The starting design was an 86-residue minibinder that laid its first two helices against the target, a KfrA N-terminal DNA-binding domain-containing protein from Thalassotalea. The structures and binding changes described here are a computational model's predictions, not experimental observations.

Target sequence: MTTSEEILIIANQLANAGKKPTLALVKTKLSQPAPLALLINTLKNWQHQPENINLNRDTEIKASSTLVATNNITQLIADAIDPLQQEIVQLKQRITKLESKIDKIK

Starting design: SLMMMIMNWLNRNEHVYYRRVGELGYSSKMEDQMEDAFADVFWDRAQEAAKKLDGLVNAEEAERIAREVFEYAFERAKEIVREMNN

Modelled complex:
């Protein structure tokens, strides 16, 4: 289980119990220390998933880790890629505008 | 992306945060309050900067922005903690 997965699960557990998942509260329940930037990014992008509350550590490490690790990497990649994707959209819009000008000449 | 660069900067420099908080002499409760307040202000300010400047700045400018966001959030979080404990 990755730290990001654990943060999300703890946040869901707290919300299910009616508690706000603050950084301080999540940190007290983590099994290992987490970087400040990871805590902020994970919790600010967190969407409550009431069913994702199982801390399966010892019995499903290899198989579950592959699936869950993929989900954590996808979230980290999405956070890093979202600003780049916005830039790509802007560039595509500029290219479309330039192509429209070329078509006018034709 | 500017947001990613700001968050990566924070990841590289979180030791600065913890050192400076340690120098304040806060109780454990106040450190918890500080961290929650800092996270909120840092995230909001970084998002604001990224919305305005993404794609318009180089790596040196992004680092400067990250430092400014950090300093603003750190000072603002201290104000919030003081208000909560006065």
């Amino acid at each position: 289980m990755t730290t990001s997965e654990e943060i999300l699960i703890i946040a869901n557990q707290l919300a299910n119990a009616g508690k706000k998942p603050t950084l301080a509260l999540v940190k007290t329940k983590l099994s290992q220390p987490a970087p400040l930037a990871l805590l902020i990014n994970t919790l600010k992008n967190w969407q409550h998933q009431p069913e994702n509350i199982n801390l399966n550590r010892d019995t499903e490490i290899k198989a579950s880790s592959t699936l869950v690790a993929t989900n954590n990497i996808t979230q980290l990649i999405a956070d890093a890629i979202d600003p780049l994707q916005q830039e790509i959209v802007q560039l595509k819009q500029r290219i479309t505008k330039l192509e429209s000008k070329i078509d006018k000449i034709k | 992306s500017l947001m990613m660069m700001i968050m990566n900067w924070l990841n590289r420099n979180e030791h600065v945060y913890y050192r400076r908080v340690g120098e304040l002499g806060y109780s454990s409760k106040m450190e918890d309050q500080m961290e929650d307040a800092f996270a909120d202000v840092f995230w909001d300010r970084a998002q604001e900067a990224a919305k305005k400047l993404d794609g318009l700045v180089n790596a040196e400018e992004a680092e400067r922005i990250a430092r400014e966001v950090f300093e603003y959030a750190f000072e603002r979080a201290k104000e919030i903690v003081r208000e909560m404990n006065n």

On the binder's first helix, Met7, Leu10 and Asn11 gathered around target Ala37, while Glu14, Tyr17 and Tyr18 met target Leu36, with Glu14 hydrogen bonding to its backbone. On the second helix, Phe38, Ala39 and Trp43 covered target Ile40. Binder Asp32 rested on target Ala24, binder Asp36 hydrogen bonded to the backbone of target Leu23, and binder Glu35 and Asp40 formed salt bridges with target Lys27 and Lys44, respectively.

The first design mutated asparagine 11 to tyrosine, glycine 22 to glutamate and asparagine 86 to glutamine, and was favored by the calculation. Asn11 had rested on target Ala37, whereas the longer, aromatic Tyr11 reached target Pro35 and Ile77, both nonpolar partners suited to a ring. Positions 22 and 86 had no lasting contact with the target before or after. Tyr11 was thus a plausible source of the gain, though it was not tested alone. All three mutations were carried forward.

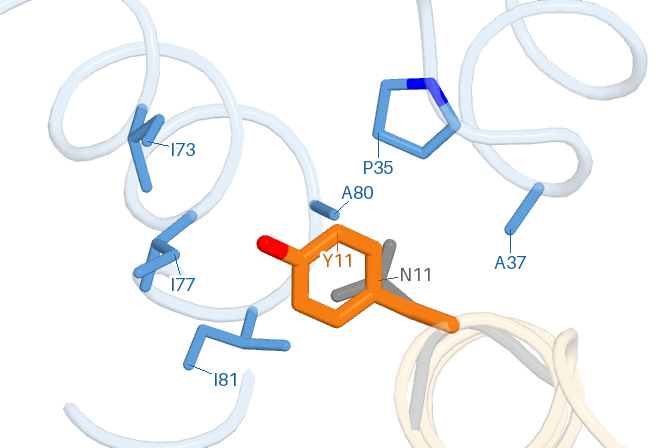
Asparagine 11 to tyrosine near target Pro35, Ala37 and Ile77, with the old side chain gray, the new one orange and target residues blue. Only one of the repeated predictions is pictured each time, with dashes for its possible hydrogen bonds; the text follows the consensus of the predictions, so the two can differ.

Mutating tyrosine 18 to phenylalanine, aspartate 36 to isoleucine and alanine 39 to glutamate gave a design far inferior by the score to the best design so far. The model could not place it reliably. Isoleucine cannot supply Asp36's hydrogen bond to the target Leu23 backbone, and glutamate brought a charge to where Ala39 had met target Leu23 and Ile40. Either could have hurt. Tyr18 had only grazed target Lys27 and Leu36.

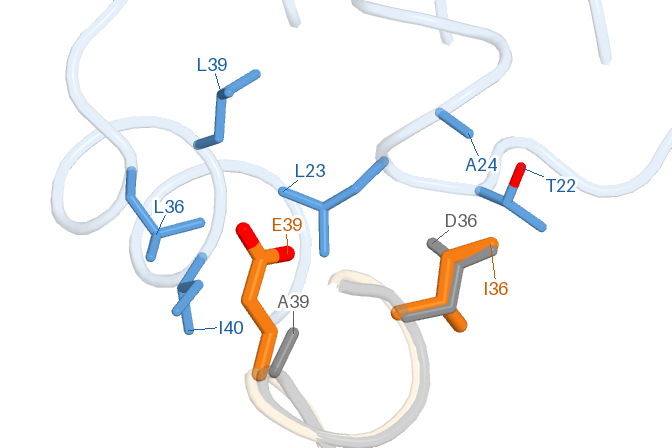
Alanine 39 to glutamate and aspartate 36 to isoleucine, laid onto the earlier pose near target Thr22, Leu23, Ala24 and Ile40.

Tryptophan 9 to tyrosine left the predicted binding about the same. Neither ring on this part of the first helix kept in contact with the target, which probably explains the indifference. Trp9 was retained.

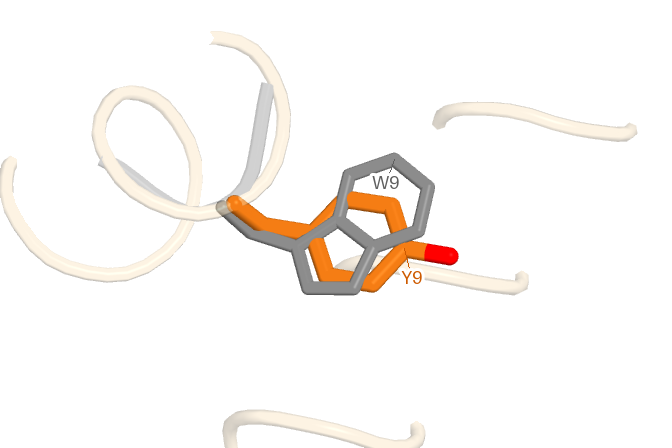
Tryptophan 9 to tyrosine, with no target residue close enough to be drawn.

The next design combined methionine 4 to glutamine, methionine 7 to alanine and tyrosine 18 to phenylalanine. The calculation strongly disfavored it. Met7 had lain across target Ala37 and Ile40, but the short Ala7 only brushed Ala37, and the binder shifted on the target. Position 4 traded a faint contact with target Ala80 for one with Asp79, while Phe18 settled against target Leu36. Lost nonpolar coverage at position 7 seemed the likeliest cause, although the mutations were not separated.

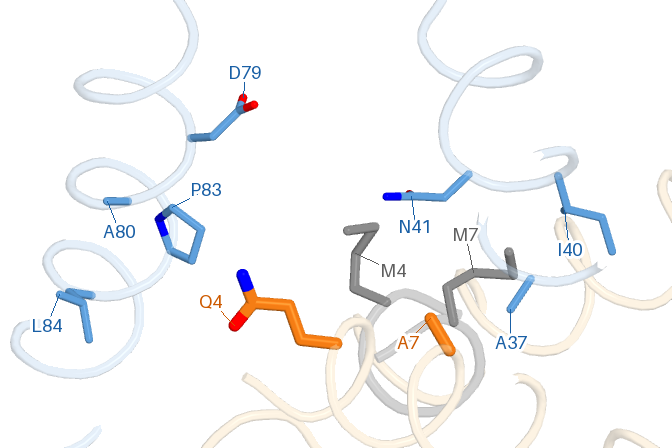
Methionine 7 to alanine and methionine 4 to glutamine, with target Ala37, Ile40, Asp79 and Ala80.

With methionine 30 to glutamine, the design was about level with the best design so far by the score. This second-helix position made no persistent target contact as either residue, so a polar side chain apparently cost the interface little. The mutation was not kept.

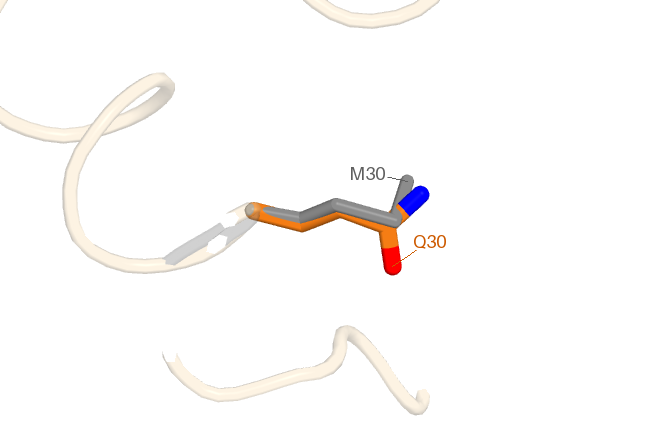
Methionine 30 to glutamine, with no target residue near enough to appear.

A design carrying leucine 10 to phenylalanine, aspartate 32 to glutamate and glutamate 35 to tyrosine was expected to be a much weaker binder. Phe10 added target Leu36 to its contact with Ala37, and Glu32 stayed on target Ala24. Tyr35 gave up the salt bridge to target Lys27 and the contact with Leu36, lying instead against Leu23, Ala24 and Lys27. The binder also moved, perhaps to accommodate the bulky rings, but no single mutation could be blamed.

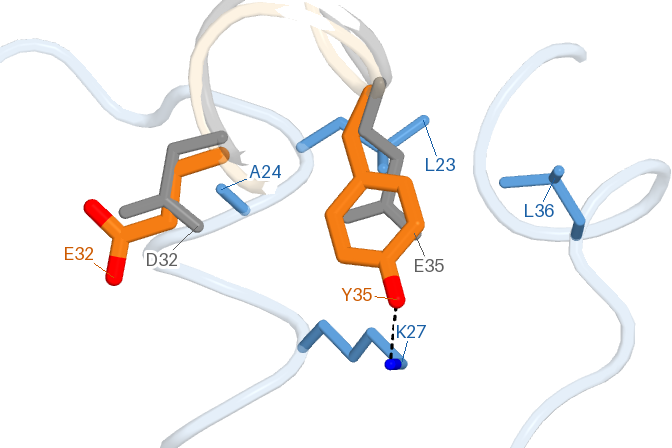
Glutamate 35 to tyrosine and aspartate 32 to glutamate beside target Leu23, Ala24, Lys27 and Leu36.

Glutamate 35 to isoleucine, made alone, was superior by the score. Glu35 had touched target Lys27 and Leu36 and paired with the lysine's charge. Ile35 kept both neighbors and also reached target Leu23 and Ala24. These residues, including the hydrocarbon stem of the lysine, form a largely nonpolar patch, and filling it was apparently worth more than the salt bridge. The gain came even though binder Ala39 lost touch with target Leu23, and binder Trp43 with target Asn45. This became the best design so far, and subsequent mutations were made on it.

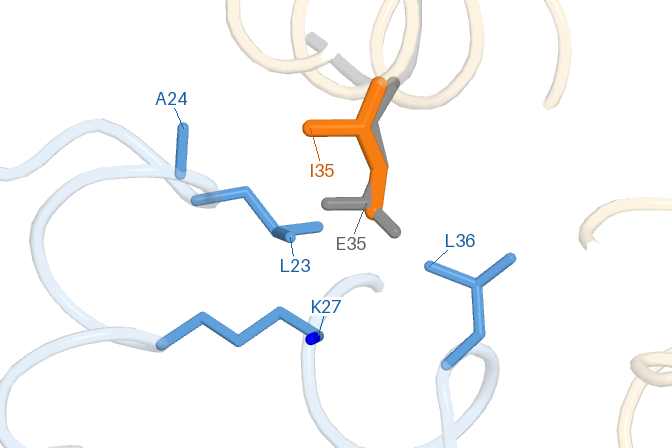
Glutamate 35 to isoleucine among target Leu23, Ala24, Lys27 and Leu36.

Leucine 10 to glycine was heavily disfavored by the calculation. Leu10 had been nestled against target Leu36 and Ala37, whereas glycine, with no side chain, hardly reached Ala37. The mutation probably left a gap in the interface and may also have loosened the first helix, since glycine is a poor helix former. A regained contact between binder Trp43 and target Asn45 did not compensate.

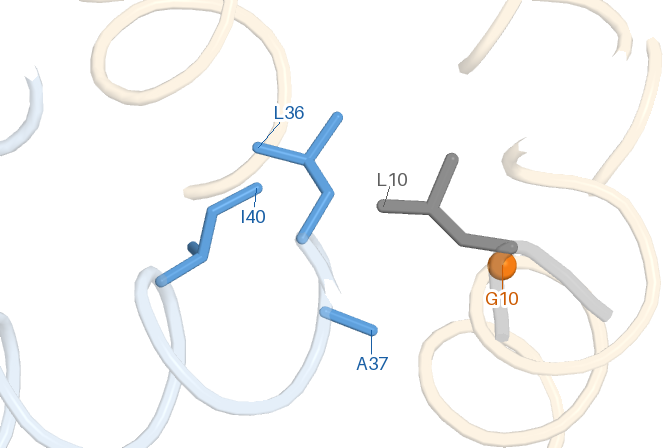
Leucine 10 to glycine opposite target Leu36, Ala37 and Ile40.

Changing leucine 10 to arginine gave a design expected to bind far more weakly than the best design so far. No dependable binding arrangement emerged. Target Leu36 and Ala37 offer no charged partner for an arginine. Together with the glycine result, this suggested that the position needed nonpolar bulk, and that simply having a large side chain was not enough.

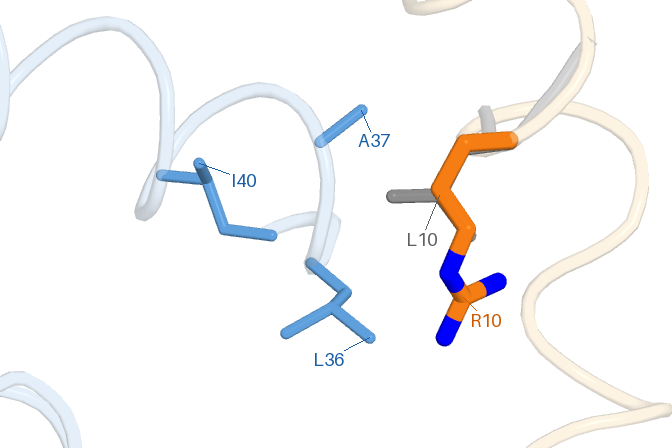
Leucine 10 to arginine, laid onto the earlier pose by target Leu36, Ala37 and Ile40.

For glutamate 14 to methionine, the result was far inferior by the score. Glu14 had lain against target Pro35 and Leu36 while hydrogen bonding to the Leu36 backbone. Met14 kept only Pro35, and binder Trp43 again picked up target Asn45. Backbone amides near the start of a helix, where Leu36 sits, often need an outside partner. A carboxylate serves well and methionine poorly, which may explain the loss.

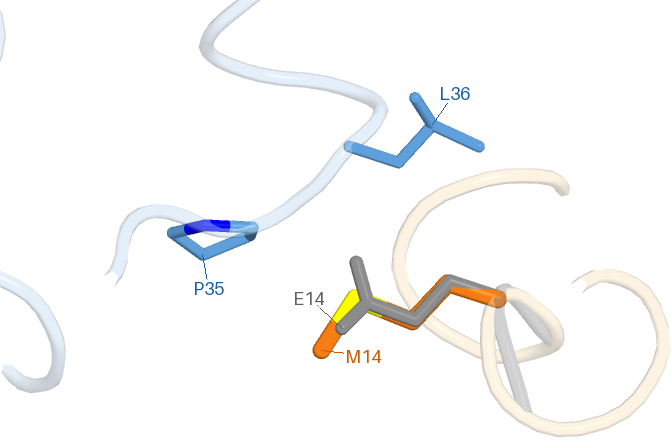
Glutamate 14 to methionine next to target Pro35 and Leu36.

Leucine 10 to phenylalanine, aspartate 32 to asparagine and isoleucine 35 to lysine were strongly disfavored as a set. The model found no convincing placement, so the new contacts were unknown. Lysine put a positive charge where Ile35 had filled the patch beside target Lys27, inviting repulsion. The larger ring facing target Leu36 and Ala37, or the loss of charge beside target Ala24, could also have contributed.

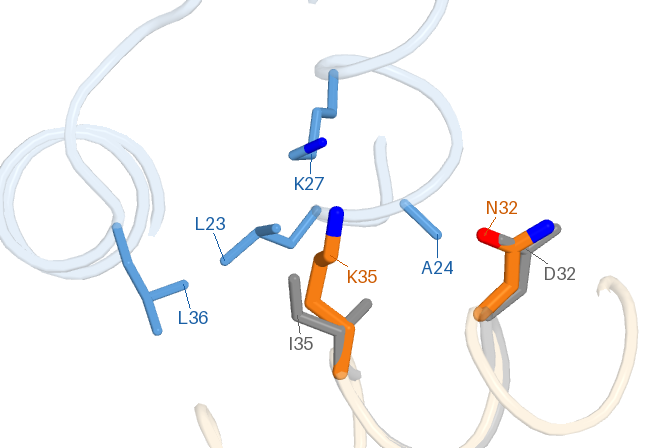
Isoleucine 35 to lysine and aspartate 32 to asparagine, laid onto the earlier pose near target Leu23, Ala24, Lys27 and Leu36.

Another design joined glutamate 14 to glutamine, isoleucine 35 to glutamine and phenylalanine 38 to tryptophan, and was expected to be a far weaker binder. Gln14 preserved Glu14's contacts, including the backbone hydrogen bond, and Trp38 touched target Ile40 as well as Leu36. Gln35 hydrogen bonded to target Lys27 and stayed on Leu23, but lost Ala24 and Leu36. Poorer filling of that patch may have mattered, as may the missing charge at position 14, but the contacts did not fully explain so large a drop.

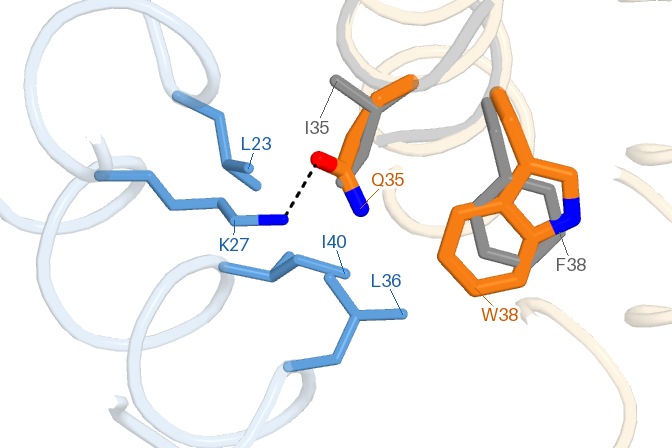
Isoleucine 35 to glutamine and phenylalanine 38 to tryptophan, with target Leu23, Lys27, Leu36 and Ile40.

The combination of tyrosine 11 to proline, isoleucine 35 to phenylalanine and aspartate 36 to proline proved far inferior by the score. Its position on the target was uncertain. Proline interrupts helical hydrogen bonding, and here one entered each binding helix. The prolines also removed the ring that lay on target Pro35 and the carboxylate that bonded to the backbone of target Leu23 and Ala24. Against that background, little could be inferred about Phe35.

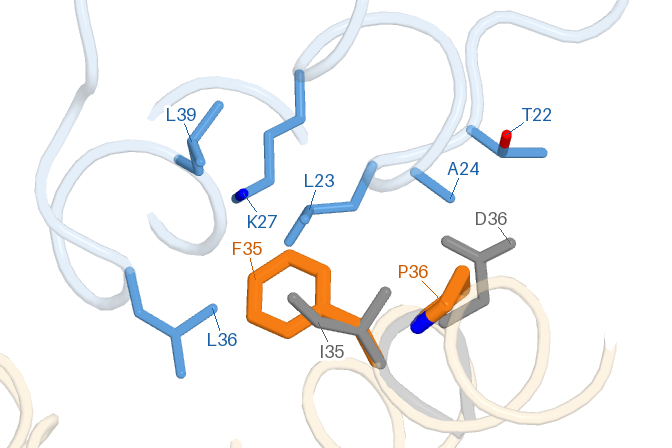
Isoleucine 35 to phenylalanine and aspartate 36 to proline, laid onto the earlier pose near target Thr22, Leu23, Ala24 and Lys27.

The calculation disfavored tyrosine 17 to methionine. Met17 still touched target Leu36, and binder Tyr18 came to rest on it too, but binder Ile35 lost contact with target Leu23, Ala24 and Lys27. The rigid ring may therefore have helped hold the binder so that its second helix could reach that patch.

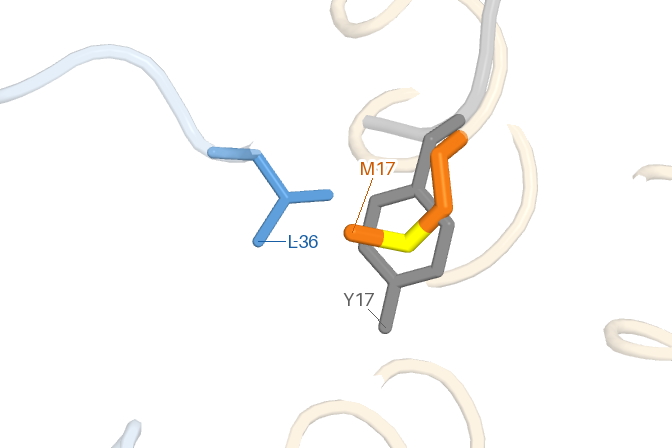
Tyrosine 17 to methionine beside target Leu36.

Alanine 39 to tyrosine produced a design expected to bind much more weakly. Ala39 had touched only target Ile40, while Tyr39 also reached target Leu23 and Lys44. The added contacts did not account for the result. One reading was that the second helix sat close to the target here, leaving little room for a ring, which would also fit the earlier design containing Glu39.

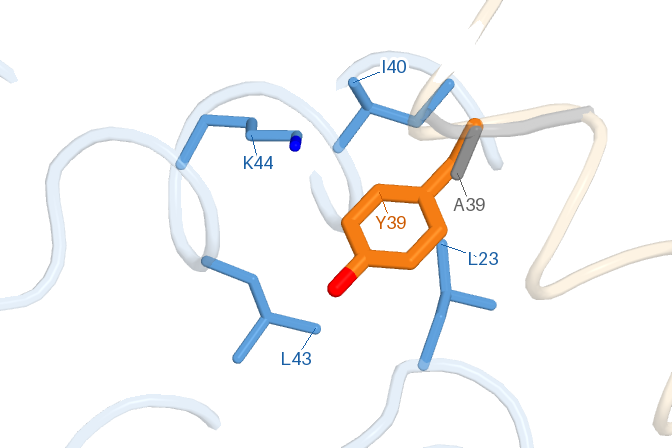
Alanine 39 to tyrosine among target Leu23, Ile40, Leu43 and Lys44.

Together, tyrosine 18 to phenylalanine, aspartate 32 to tyrosine and aspartate 40 to proline were inferior by the score. Phe18 only skimmed target Lys27. Tyr32 kept target Ala24 and added Thr28, and binder Asp36 gained a hydrogen bond to target Thr22 and a contact with Ala24. Pro40, however, lost the salt bridge and scarcely met target Lys44. That loss, or strain from a proline within the helix, may have outweighed the additions.

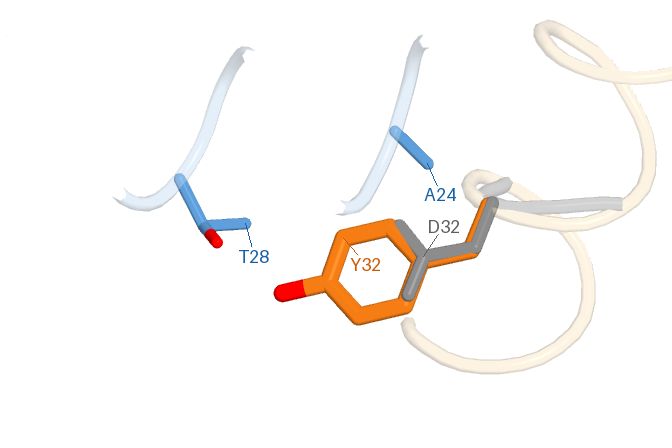
Aspartate 32 to tyrosine with target Ala24 and Thr28.

The best design overall carried asparagine 11 to tyrosine, glycine 22 to glutamate, glutamate 35 to isoleucine and asparagine 86 to glutamine. It was expected to be a far stronger binder than the starting design, and its interface was predicted with confidence.

Final design: SLMMMIMNWLYRNEHVYYRRVEELGYSSKMEDQMIDAFADVFWDRAQEAAKKLDGLVNAEEAERIAREVFEYAFERAKEIVREMNQ

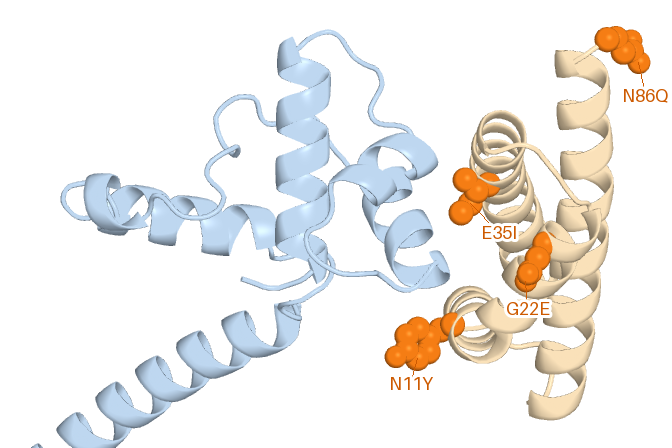
The whole final complex, with the target pale blue, the binder pale orange and the side chains that differ from the start as orange spheres.

On this target, the predictions favored nonpolar coverage of the surface around Leu23, Leu36, Ala37 and Ile40. The clearest evidence, from single mutations, supported a branched hydrophobic residue at binder position 35, even at the cost of a salt bridge, along with leucine at 10, an aromatic ring at 17 and a small residue at 39. It also supported glutamate at 14, bonded to the target Leu36 backbone.

Binder Met7 on target Ala37 and Ile40, Tyr11 on target Pro35, Asp36 at the backbone of target Leu23 and Ala24, and Asp40 beside target Lys44 also belonged to the favored interface, though they were only changed in combinations. The same held for binder Asp32 on target Ala24 and Phe38 on target Leu36, while binder Trp43, spanning target Ile40, Asn41 and Lys44, was never varied. Positions 9 and 30 tolerated the substitutions tried. The predictions argued against glycine or arginine at 10, methionine at 14 or 17, and bulk at 39, and less directly against lysine or glutamine at 35 and prolines in the binding helices.